# Walking through a modelled antibody interface on a BppU N-terminal domain-containing protein

The target is a BppU N-terminal domain-containing protein from an Acidobacteriota bacterium; the sequence shown may be one domain of it.

Target: MPAGIYNFTCDQGATFERVIEITNYDDSIVDLSGKTGRMQVRKDIESASALIELTTENNRMTFDSNAGSITLLISAADTAALQFSGIYDLEVVSSDGTVDRVLQGIFDLDENVTT

The binder is an antibody Fv, a VH domain paired with a VL domain, numbered sequentially along each chain.

Starting design, VH and VL: VH: EVQLQESGPSLVKPSQTLSLTCSVTGDSIKGEAWSWIRKFPGNKLEYMGYIFETGFKSYHPSLKSRISITRDTSKNQHYLQLSSVTTEDTATYYCANFSLKYWGEGTLVTVSA VL: DIVLTQSPATLSVTPGDSVSLSCRASQSVQNDVHWYQQKSHESPRLLIKYASDSTSGIPSRFSGSGSGTDFTLSINSVETEDFGMYFCQQSLLLPTTFGGGTKLEIK

Backbone model:
């Protein structure tokens, strides 16, 4: 399945929290049970390292399997340390190793004007 | 703080190409995307598209055959070209950052014979 | 394209009144709706992002609510500088779209 296109905006220095509701093309709830997730934000597709990584293992991504939703969380300290906007994809990995890319787009970083 | 300013001709003849420049100053975030928006007579806003630092672009589907957004990073400028214009393209054109937090002052472009 | 329908088209009020401006989406946009003010001869100004999140430098009399398809911008005790156009914008699905606007004018 092709990934959906969605663009995030993150305010530098503020807590970033977004809840994403994911449904199948037939509007049924996506089964996230027993699956893991990862989202990498990179400066561009050629970058060797991520600007930041959100995973179900690093407290930056949480699945709610009953709701079919994914919560993304980056602390204020971590958003304050970001210096670049980037591109991202978000992958859901099944226990059998199947990788589904469910979202992709821009991760836009806005500078806080108030110091 | 980011400041944006549009420049270009205020009058364009039908069938010609509308060309505008956005000059950006004060930007401290790297890798930003920059947007073009237009406001028609009657207060209708239309998001036209954006360009990201790597040259990646996205255009409104209705404009895709006629629009080009480009940039020159050495001049800190971004450009809008809209080909084959008609009187329906008469509007105030704005450049803005991606989140639409920072906007230029806008420039009225009239398409008239 | 997702259509955003704003109502009313024009709202005439006296300074000091409290008002609500409506934005309805043609399909669910979750909470990805943003509100802008545009006064005469000025560029749009971001007021509220993600339905209800405040923006730095915006007076607290502006607030937003809603999710899914129905969104509201509320102005508590309108001031004379608040008259102008108000637009909603959705950013969930491409192409991103704006509502047709509500004109807030003095009665």
């Amino acid at each position: 399945m092709p990934a959906g296109i969605y663009n995030f905006t993150c305010d530098q220095g503020a807590t970033f929290e977004r809840v994403i509701e994911i449904t199948n093309y037939d509007d049924s709830i996506v089964d996230l049970s027993g699956k893991t997730g990862r989202m990498q934000v990179r400066k561009d597709i050629e970058s060797a390292s991520a600007l930041i990584e959100l995973t179900t293992e690093n407290n930056r991504m949480t699945f709610d399997s009953n709701a079919g939703s994914i919560t993304l969380l980056i602390s204020a300290a971590d958003t304050a340390a970001l210096q670049f906007s980037g591109i991202y994809d978000l992958e859901v990995v099944s226990s059998d190793g199947t990788v589904d890319r469910v979202l992709q787009g821009i991760f836009d970083l806005d500078e806080n004007v108030t110091t | 703080e980011v400041q944006l300013q549009e420049s270009g001709p205020s009058l364009v003849k039908p069938s010609q190409t509308l060309s505008l420049t956005c000059s950006v100053t004060g930007d401290s975030i790297k890798g930003e995307a920059w947007s073009w928006i237009r406001k028609f007579p009657g207060n209708k806003l239309e998001y036209m598209g954006y360009i990201f630092e790597t040259g990646f672009k996205s255009y409104h589907p209705s404009l895709k055959s006629r629009i080009s957004i480009t940039r020159d990073t050495s001049k800190n400028q971004h450009y809008l070209q809209l080909s084959s214009v008609t009187t329906e393209d008469t509007a105030t054109y704005y450049c803005a950052n991606f989140s639409l937090k920072y906007w230029g002052e806008g420039t009225l472009v009239t398409v008239s014979a | 394209d997702i259509v955003l329908t704003q109502s009313p088209a024009t709202l005439s009020v006296t300074p000091g009144d409290s008002v609500s401006l409506s934005c309805r989406a043609s399909q669910s946009v979750q909470n990805d709706v943003h509100w802008y003010q545009q006064k005469s001869h000025e560029s749009p100004r971001l007021l509220i992002k993600y339905a209800s999140d405040s923006t730095s430098g915006i007076p607290s009399r502006f607030s937003g609510s809603g999710s899914g398809t129905d969104f509201t911008l509320s102005i508590n005790s309108v001031e004379t500088e608040d008259f102008g156009m108000y637009f909603c914008q959705q950013s969930l699905l491409l192409p991103t779209t704006f509502g047709g606007g509500t004109k807030l004018e003095i009665k």

All structures and outcomes here are computed, not measured; they are what a model expects, and real binding may differ.

The target site combines strands and loops. Its acidic stretch, Asp108 to Glu111, faces CDR-H1 and CDR-H3 of VH. There, VH Ser28 hydrogen-bonds to Glu111, VH Ile29 lies against Leu109 and Glu111, and VH Glu32 sits near the like-charged Asp110. VH Phe52 covers Ser85, Gly86 and Ile87, while VH Phe98 reaches Asn7, Ile106 and Asp108. On the VL side, Asp32 pairs with target Arg18 and touches Tyr6, Lys49 pairs with Asp11, and Tyr50 also meets Arg18.

Each round tries its swaps on the incumbent, the best design so far.

## Round 1: CDR-H2, CDR-L1 and CDR-L3

Consider VH Tyr50Ile + VL Asp32Tyr + VL Ser91Leu. VH Tyr50 rests against target Ile106. VL Asp32 forms a salt bridge with Arg18 and a hydrogen bond with Tyr6, and VL Ser91 only grazes Tyr6.

Relative to the incumbent, the predicted affinity for the target is far lower. The model cannot settle on a placement for the variant, so there are no new contacts to read. Losing the negative charge opposite Arg18 may contribute, but the three swaps are not separated. The starting design stays the incumbent.

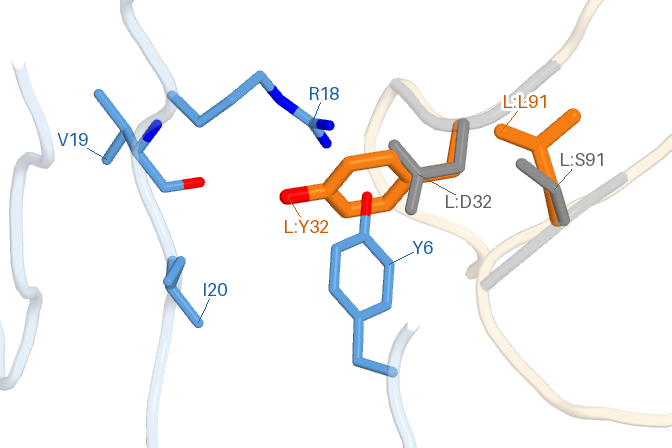
VL Asp32Tyr and Ser91Leu laid onto the earlier design's pose near target Tyr6 and Arg18, with old side chains gray, new ones orange and target residues blue. Each close-up shows one of several predicted models, with close polar atoms joined by dashes; a bond that most other predictions lack is treated as absent in the text.

## Round 2: CDR-H3, CDR-L2 and CDR-L3

Next comes VH Ser99Gly + VL Tyr50Leu + VL Ser91Lys. VH Ser99 touches target Thr9 and hydrogen-bonds to Asp110. VL Tyr50 rests against Arg18 and hydrogen-bonds to it; VL Ser91 makes only slight contact with Tyr6.

Following these swaps, this binder is predicted to bind the target less tightly. The whole pose shifts. Gly99 just brushes Asp108, Leu50 moves onto Thr9, and Lys91 has only marginal contacts. VH Ser28 and Ile29 also lose their holds on the acidic stretch. Fewer polar side chains at positions 99 and 50 may weaken the fit, though no single swap can be blamed. The incumbent is unchanged.

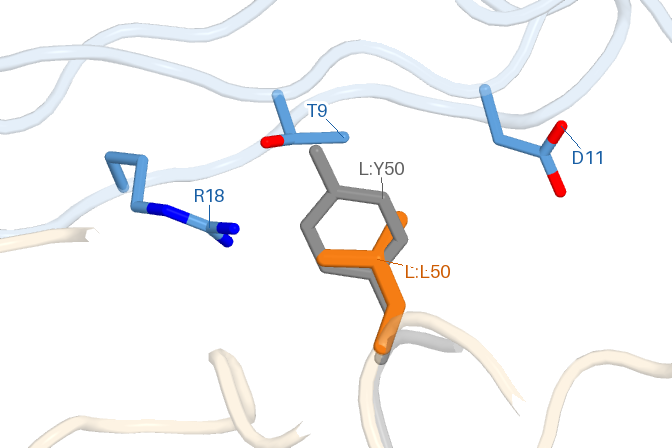
VL Tyr50Leu, with the old binder laid onto the new pose, beside target Thr9, Asp11 and Arg18.

## Round 3: CDR-H2 and CDR-H3

Now look at VH Phe52Arg + VH Phe98Leu. Phe52 covers target Ser85, Gly86 and Ile87; Phe98 lies against Asn7, Ile106 and Asp108.

Predicted call: binding is strongly reduced. No dependable docked arrangement emerges, so the contacts of Arg52 and Leu98 remain unknown. Placing a charge where an aromatic ring met Ile87 is a plausible problem, but the pair was tried together. The starting design carries on.

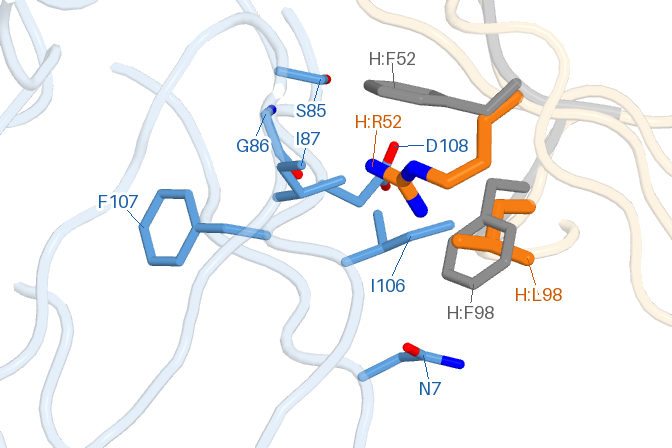
VH Phe52Arg and Phe98Leu laid onto the earlier design's pose, near target Asn7, Ile87 and Ile106.

## Round 4: CDR-H2 and CDR-L2

This round pairs VH Phe52Trp with VL Tyr50Pro. Phe52 again covers Ser85, Gly86 and Ile87 of the target, and VL Tyr50 holds Arg18 by packing and a hydrogen bond.

The VH Phe52Trp + VL Tyr50Pro variant, set against the incumbent, is predicted to be a far weaker binder of the target. Once more the model gives no trustworthy placement. Trp52 is still aromatic but larger, so size may matter; equally, Pro50 cannot offer tyrosine's hydroxyl to Arg18. The data do not choose between them, and the incumbent stands.

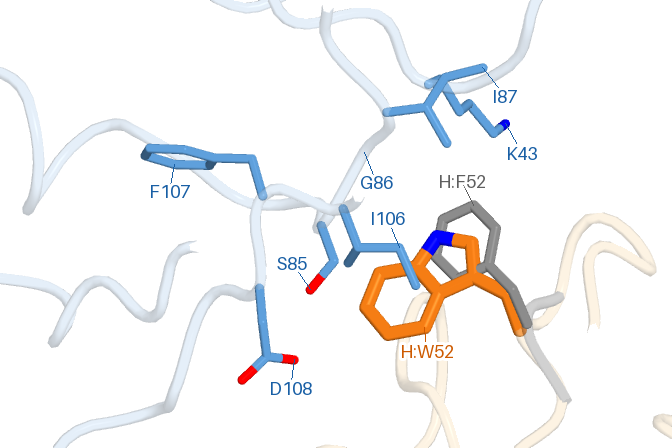
VH Phe52Trp laid onto the earlier design's pose, near target Ser85, Gly86 and Ile87.

## Round 5: CDR-H3

Consider VH Ser99Tyr, a single swap. Ser99 is a small residue touching target Thr9 and hydrogen-bonding to Asp110.

Relative to the incumbent, the predicted affinity of this binder is far lower. The model loses confidence in how the two partners meet, leaving Tyr99 without readable contacts. The likely reason is bulk: tyrosine is much larger than serine. The starting design is kept.

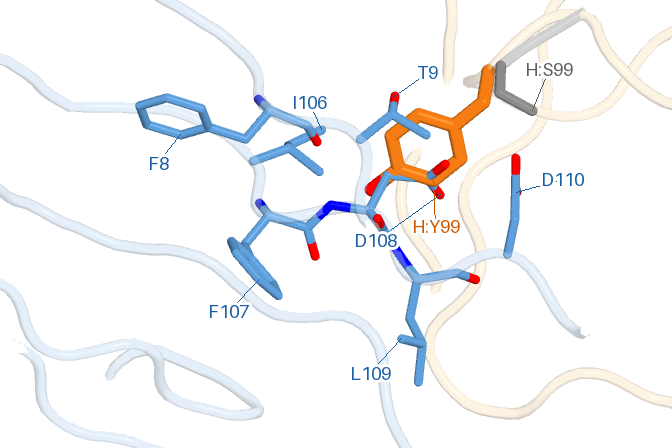
VH Ser99Tyr laid onto the earlier design's pose, near target Thr9, Asp108 and Asp110.

## Round 6: CDR-H1

The swaps are VH Ser28Leu + VH Glu32Lys. Ser28 hydrogen-bonds to target Glu111, and Glu32 lies close to Asp110, another negative charge.

Following these swaps, this binder is predicted to bind the target more tightly. Leu28 rests against Glu111 and hydrogen-bonds to it through its own backbone. Lys32 forms a salt bridge with Asp110, and its side chain hydrogen-bonds to the backbone of Leu109. Replacing a like charge with an opposite one probably helps, although Leu28's share is not isolated. Both swaps are carried forward.

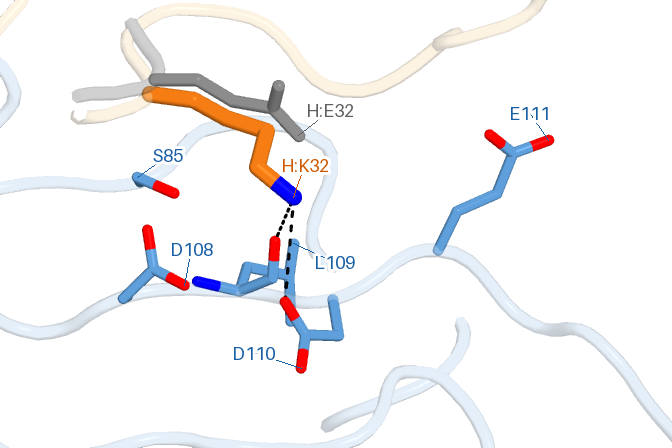
VH Glu32Lys near target Leu109, Asp110 and Glu111.

## Round 7: CDR-H1, CDR-H2 and CDR-L3

Here the trio is VH Ile29Val + VH Phe56Gln + VL Leu94Trp. Ile29 lies against target Phe84, Leu109 and Glu111. Phe56 has no lasting contact, and VL Leu94 only skims Ile5.

Predicted call: binding is reduced. Val29 loses its hold on the target, Gln56 gains just glancing contact with Ile45 and Ile87, and Trp94 finds no stable partner. Lys32 also loses its salt bridge with Asp110. Valine's smaller side chain may fill the Ile29 site less well, but it shares the result with two other swaps. The Round 6 design remains the incumbent.

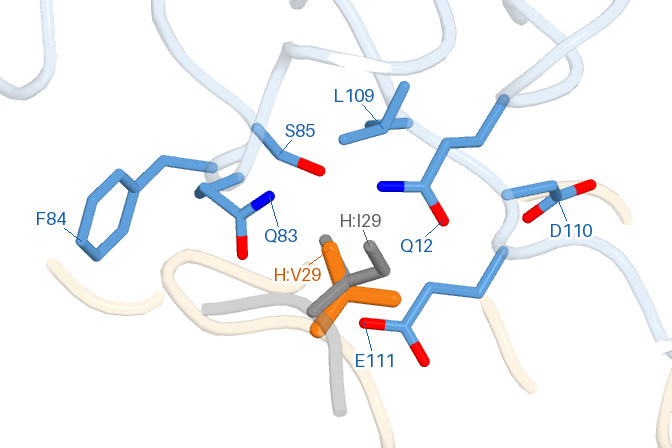
VH Ile29Val near target Phe84, Leu109 and Glu111.

## Round 8: CDR-L2

The single swap is VL Ser56Asn. Ser56 hydrogen-bonds to target Thr114, near the end of the chain.

The VL Ser56Asn variant, set against the incumbent, is predicted to be an equivalent binder of the target. Asn56 no longer holds Thr114, and VL Gln30 leaves Glu21. Since little changes overall, these contacts probably contribute only modestly. The Round 6 design is retained, with Ser56.

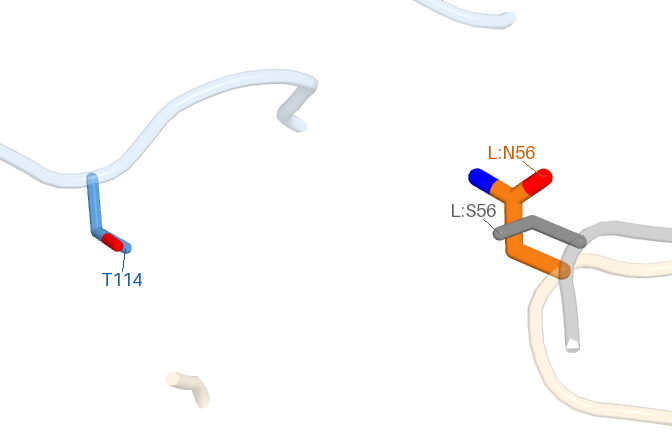
VL Ser56Asn near target Thr114.

## Round 9: CDR-H1 and CDR-H2

Consider VH Ala33Val + VH Gly55Arg. Ala33 lightly touches target Ile106 and Asp108, whereas Gly55 has no stable contact.

Relative to the incumbent, the predicted affinity for the target is raised. Val33 adds a light touch on Ser85, and Arg55 forms a salt bridge with Asp44. Nearby, Lys32 gains a salt bridge with Glu111, while Leu28 and Ile29 give up some contacts. Arg55's charge suits its acidic partner, a likely contribution that remains entangled with Val33. Both swaps join the incumbent.

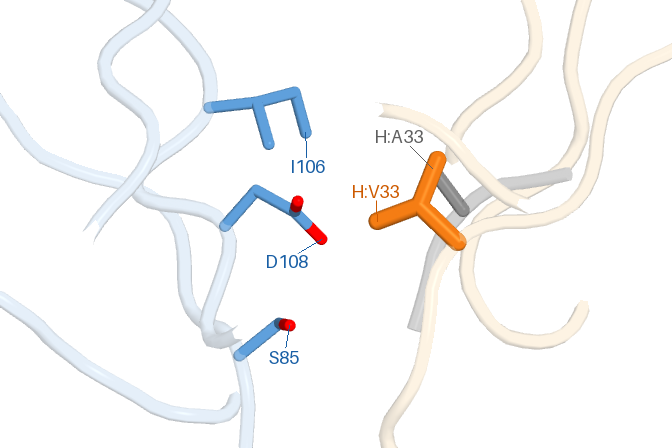
VH Ala33Val near target Ser85, Ile106 and Asp108.

## Round 10: CDR-H2 and CDR-H3

Three swaps arrive together: VH Phe52Asn + VH Phe98Leu + VH Ser99Ile. Phe52 now touches target Ile106 as well as Ser85, Gly86 and Ile87. Phe98 lies against Asn7, Ile106 and Asp108; Ser99 touches Thr9 and hydrogen-bonds to Asp110.

With these swaps, this binder is predicted to bind the target far less tightly. Its docked position is too uncertain to assign contacts. Asn52 is smaller and more polar than phenylalanine, a plausible mismatch beside Ile87 and Ile106, but the cause cannot be assigned to one position. The Round 9 design stays in place.

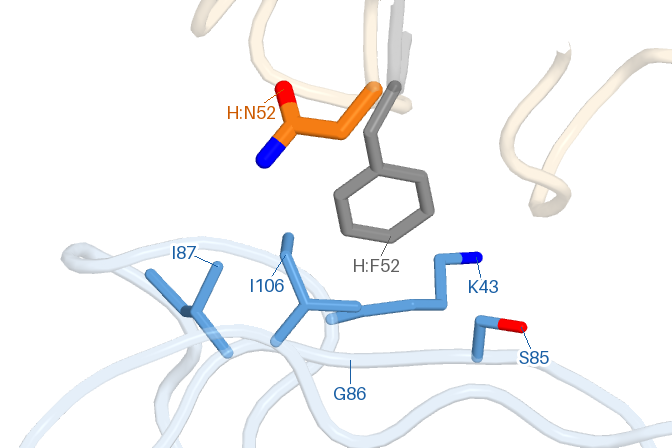
VH Phe52Asn laid onto the earlier design's pose, near target Ser85, Ile87 and Ile106.

## Round 11: CDR-H2, CDR-H3 and CDR-L1

Look at VH Phe56Tyr + VH Phe98Leu + VL Asn31Leu. Phe56 now rests against target Ile45 and Ile87. Phe98 covers Asn7, Ile106 and Asp108, and VL Asn31 has no steady partner.

Predicted call: binding is enhanced. Tyr56 lies against Asp44 and Ile87, with side-chain hydrogen bonds to Asp44 and the backbone of Ile45. Leu98 preserves all three of Phe98's contacts; VL Leu31 still finds none. Arg55 adds a salt bridge with Glu46. Tyrosine's added hydroxyl is a reasonable source of benefit, but the trio is untested separately. All three swaps are carried forward.

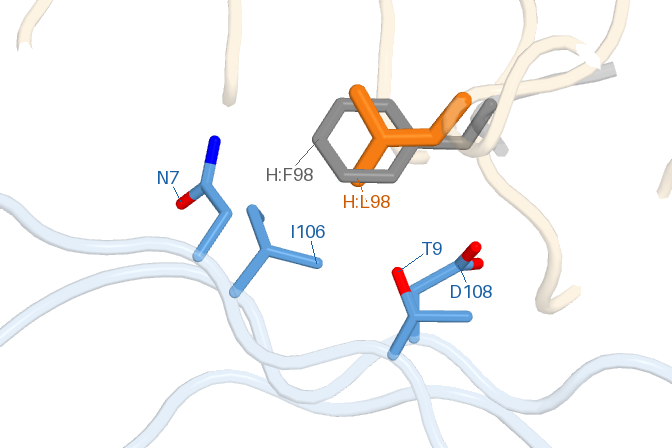
VH Phe98Leu near target Asn7, Ile106 and Asp108.

## Round 12: CDR-H1

The swap is VH Gly31Asn alone. Gly31 has no side chain beyond hydrogen and meets target Ser85 through a backbone-to-backbone hydrogen bond.

The VH Gly31Asn variant, set against the incumbent, is predicted to be a stronger binder of the target. Asn31 rests against Phe84 and Ser85, and its side chain hydrogen-bonds to the backbone of Ser85. Leu28 and Ile29 regain contacts at the acidic stretch, though Lys32 gives up Glu111. A polar side chain where there was none likely explains part of the gain. Asn31 enters the incumbent.

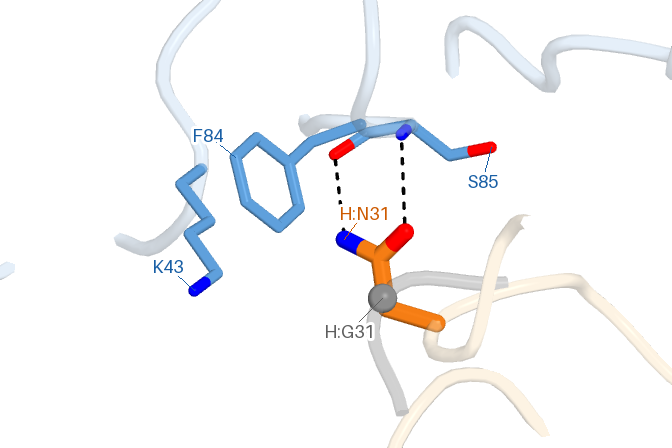
VH Gly31Asn near target Phe84 and Ser85.

## Round 13: CDR-H1 and CDR-L1

Consider VH Ile29Val + VH Lys32Arg + VL Gln30Ile. Ile29 holds target Leu109 and Glu111. Lys32 forms salt bridges with Asp108 and Asp110 and reaches the backbone of Leu109. VL Gln30 touches Glu21 and hydrogen-bonds to its backbone.

Relative to the incumbent, the predicted affinity for the target is far lower. Val29 and VL Ile30 have no lasting contacts. Arg32 hydrogen-bonds to the backbones of Gln83 and Leu109, but the salt bridges are gone. Keeping a positive charge evidently does not guarantee the same pairing, though the three effects cannot be split. The Round 12 design remains.

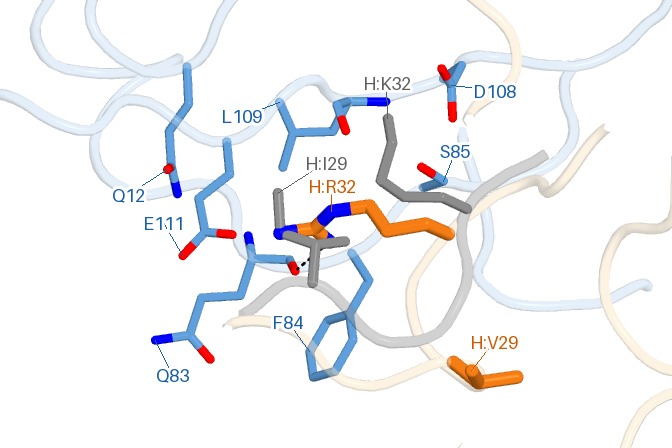
VH Lys32Arg and Ile29Val near target Gln83, Asp108, Leu109 and Glu111.

## Round 14: CDR-H1 and CDR-H3

This pair is VH Lys32Met + VH Ser99Gln. Lys32 makes salt bridges with target Asp108 and Asp110, while Ser99 touches Thr9 and hydrogen-bonds to Asp110.

Following both swaps, this binder is predicted to bind the target less tightly. Met32 only skims the acidic stretch. Gln99 keeps Thr9 but not the Asp110 hydrogen bond. VH Lys101 picks up a salt bridge with Asp110, which does not rescue the prediction. Methionine's lack of charge is a likely weakness, with Gln99 a possible partner in the loss. The incumbent holds.

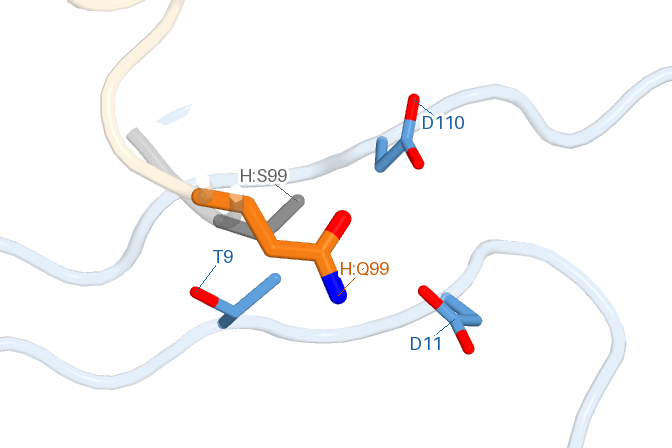
VH Ser99Gln near target Thr9, Asp11 and Asp110.

## Round 15: CDR-H1 and CDR-H2

The next set is VH Leu28Gly + VH Ile29Arg + VH Tyr50Thr. Leu28 and Ile29 both contact target Glu111, and Ile29 also covers Leu109. Tyr50 hydrogen-bonds to Asn7 and rests against Ile106.

Predicted call: binding is strongly reduced. The model finds no reliable way to seat this variant. All three swaps remove nonpolar or aromatic surface, a plausible common cause, but their shares are unknown. The Round 12 design continues.

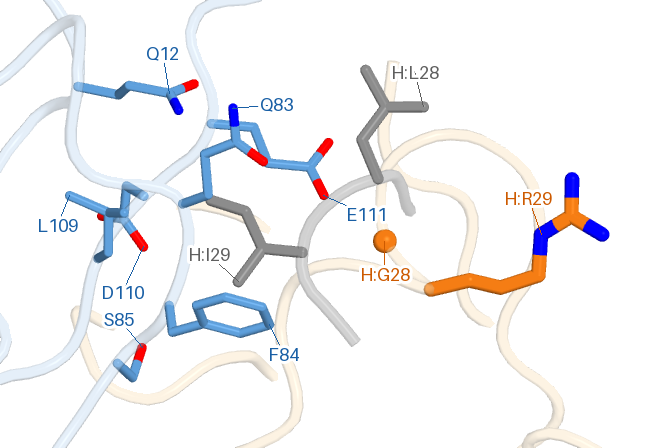
VH Ile29Arg and Leu28Gly laid onto the earlier design's pose, near target Phe84, Leu109 and Glu111.

## Round 16: CDR-H1

Now VH Lys32Val, by itself. Lys32 pairs with target Asp108 and Asp110, and its side chain hydrogen-bonds to the backbone of Leu109.

The VH Lys32Val variant, set against the incumbent, is predicted to be a weaker binder of the target. Val32 makes only faint contact with Ser85. The likely reason is plain: valine has no charge to offer the aspartates. Lys32 stays in the incumbent.

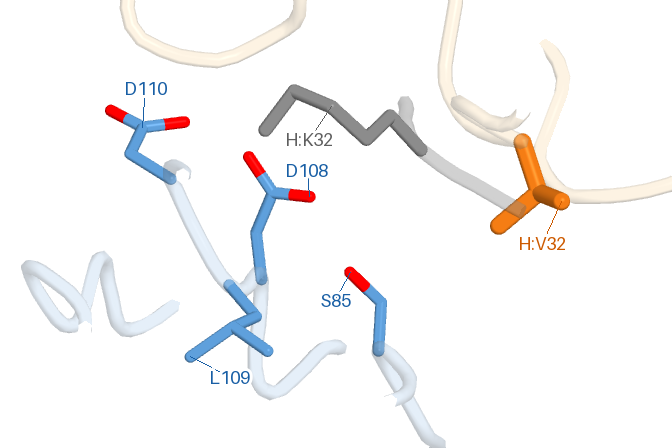
VH Lys32Val near target Asp108, Leu109 and Asp110.

## Round 17: CDR-L3

Consider VL Leu92Gln. Leu92 rests against target Tyr6.

Relative to the incumbent, the predicted affinity for the target is essentially unchanged. Gln92 touches Tyr6 more lightly, so the nonpolar contact of Leu92 probably matters little overall. The incumbent keeps Leu92.

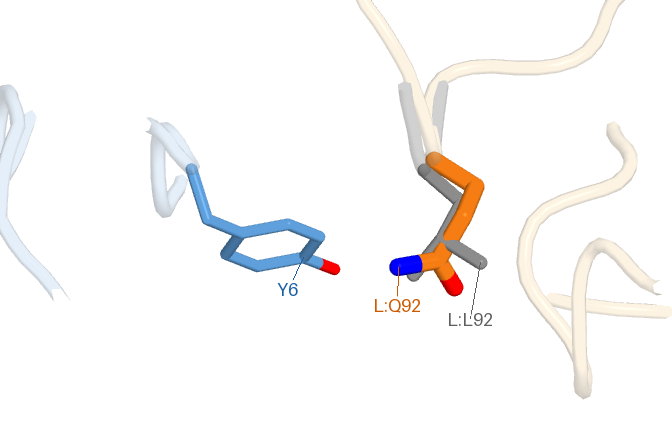
VL Leu92Gln near target Tyr6.

## Round 18: CDR-H3

VH Ser99Tyr returns, now on the improved background. Ser99 still touches target Thr9 and hydrogen-bonds to Asp110.

With this swap, the binder is predicted to bind the target far less tightly. Tyr99 keeps both interactions and adds packing against Asp110, while Asn31 loses its contacts with Phe84 and Ser85. The local contacts alone do not explain so large a drop; tyrosine's bulk may disturb the wider fit. The Round 12 design remains the incumbent.

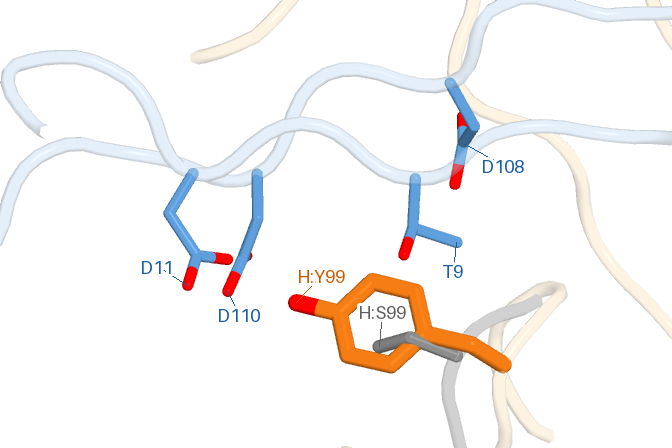
VH Ser99Tyr near target Thr9, Asp108 and Asp110.

## The final design

The overall best is the Round 12 design, predicted to bind far more tightly than the start. It carries VH Ser28Leu + Gly31Asn + Glu32Lys + Ala33Val + Gly55Arg + Phe56Tyr + Phe98Leu and VL Asn31Leu.

Final design, VH and VL: VH: EVQLQESGPSLVKPSQTLSLTCSVTGDLIKNKVWSWIRKFPGNKLEYMGYIFETRYKSYHPSLKSRISITRDTSKNQHYLQLSSVTTEDTATYYCANLSLKYWGEGTLVTVSA VL: DIVLTQSPATLSVTPGDSVSLSCRASQSVQLDVHWYQQKSHESPRLLIKYASDSTSGIPSRFSGSGSGTDFTLSINSVETEDFGMYFCQQSLLLPTTFGGGTKLEIK

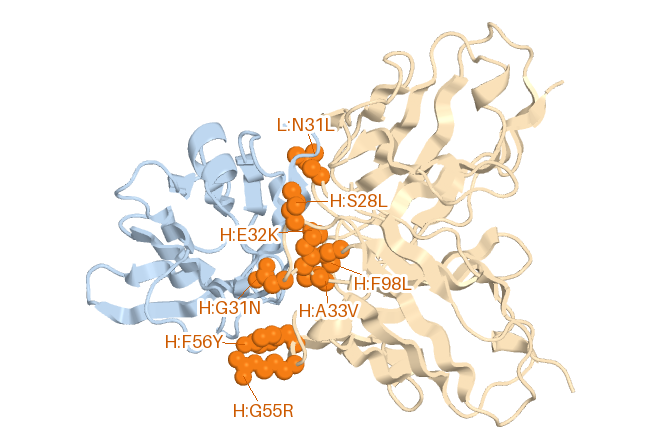
The whole final complex, with the target pale blue, the binder pale orange and the side chains that differ from the start shown as orange spheres.

## What this target wants from a binder

The predictions favor a positive charge on CDR-H1 facing the acidic stretch. Lysine at VH 32 is the best supported choice: valine alone weakens predicted binding, and the combinations containing methionine or arginine also do worse. Beside it, asparagine at VH 31 is favored on its own, with a polar side chain that reaches the Ser85 backbone.

Nonpolar contact matters too. Keep isoleucine at VH 29 and phenylalanine at VH 52, since every set that replaces either is predicted to be worse, though neither was tested alone. The same caution applies to tyrosine at VH 50. At VH 98, leucine is compatible with a better design, so its presence in two failed combinations does not condemn it.

At VH 99, keep the small, polar serine; tyrosine alone is strongly disfavored on two backgrounds. Toward Asp44 and Glu46, arginine at VH 55 and tyrosine at VH 56 look useful, but each arrived with other swaps.

On VL, retaining Asp32 and Tyr50 near Tyr6 and Arg18 is prudent, although their replacements were never isolated. Lys49 faces Asp11 and was not tested. Positions 56 and 92 appear more forgiving: asparagine and glutamine, respectively, leave predicted binding about the same. Above all, the predictions warn against judging a swap by its local contacts alone.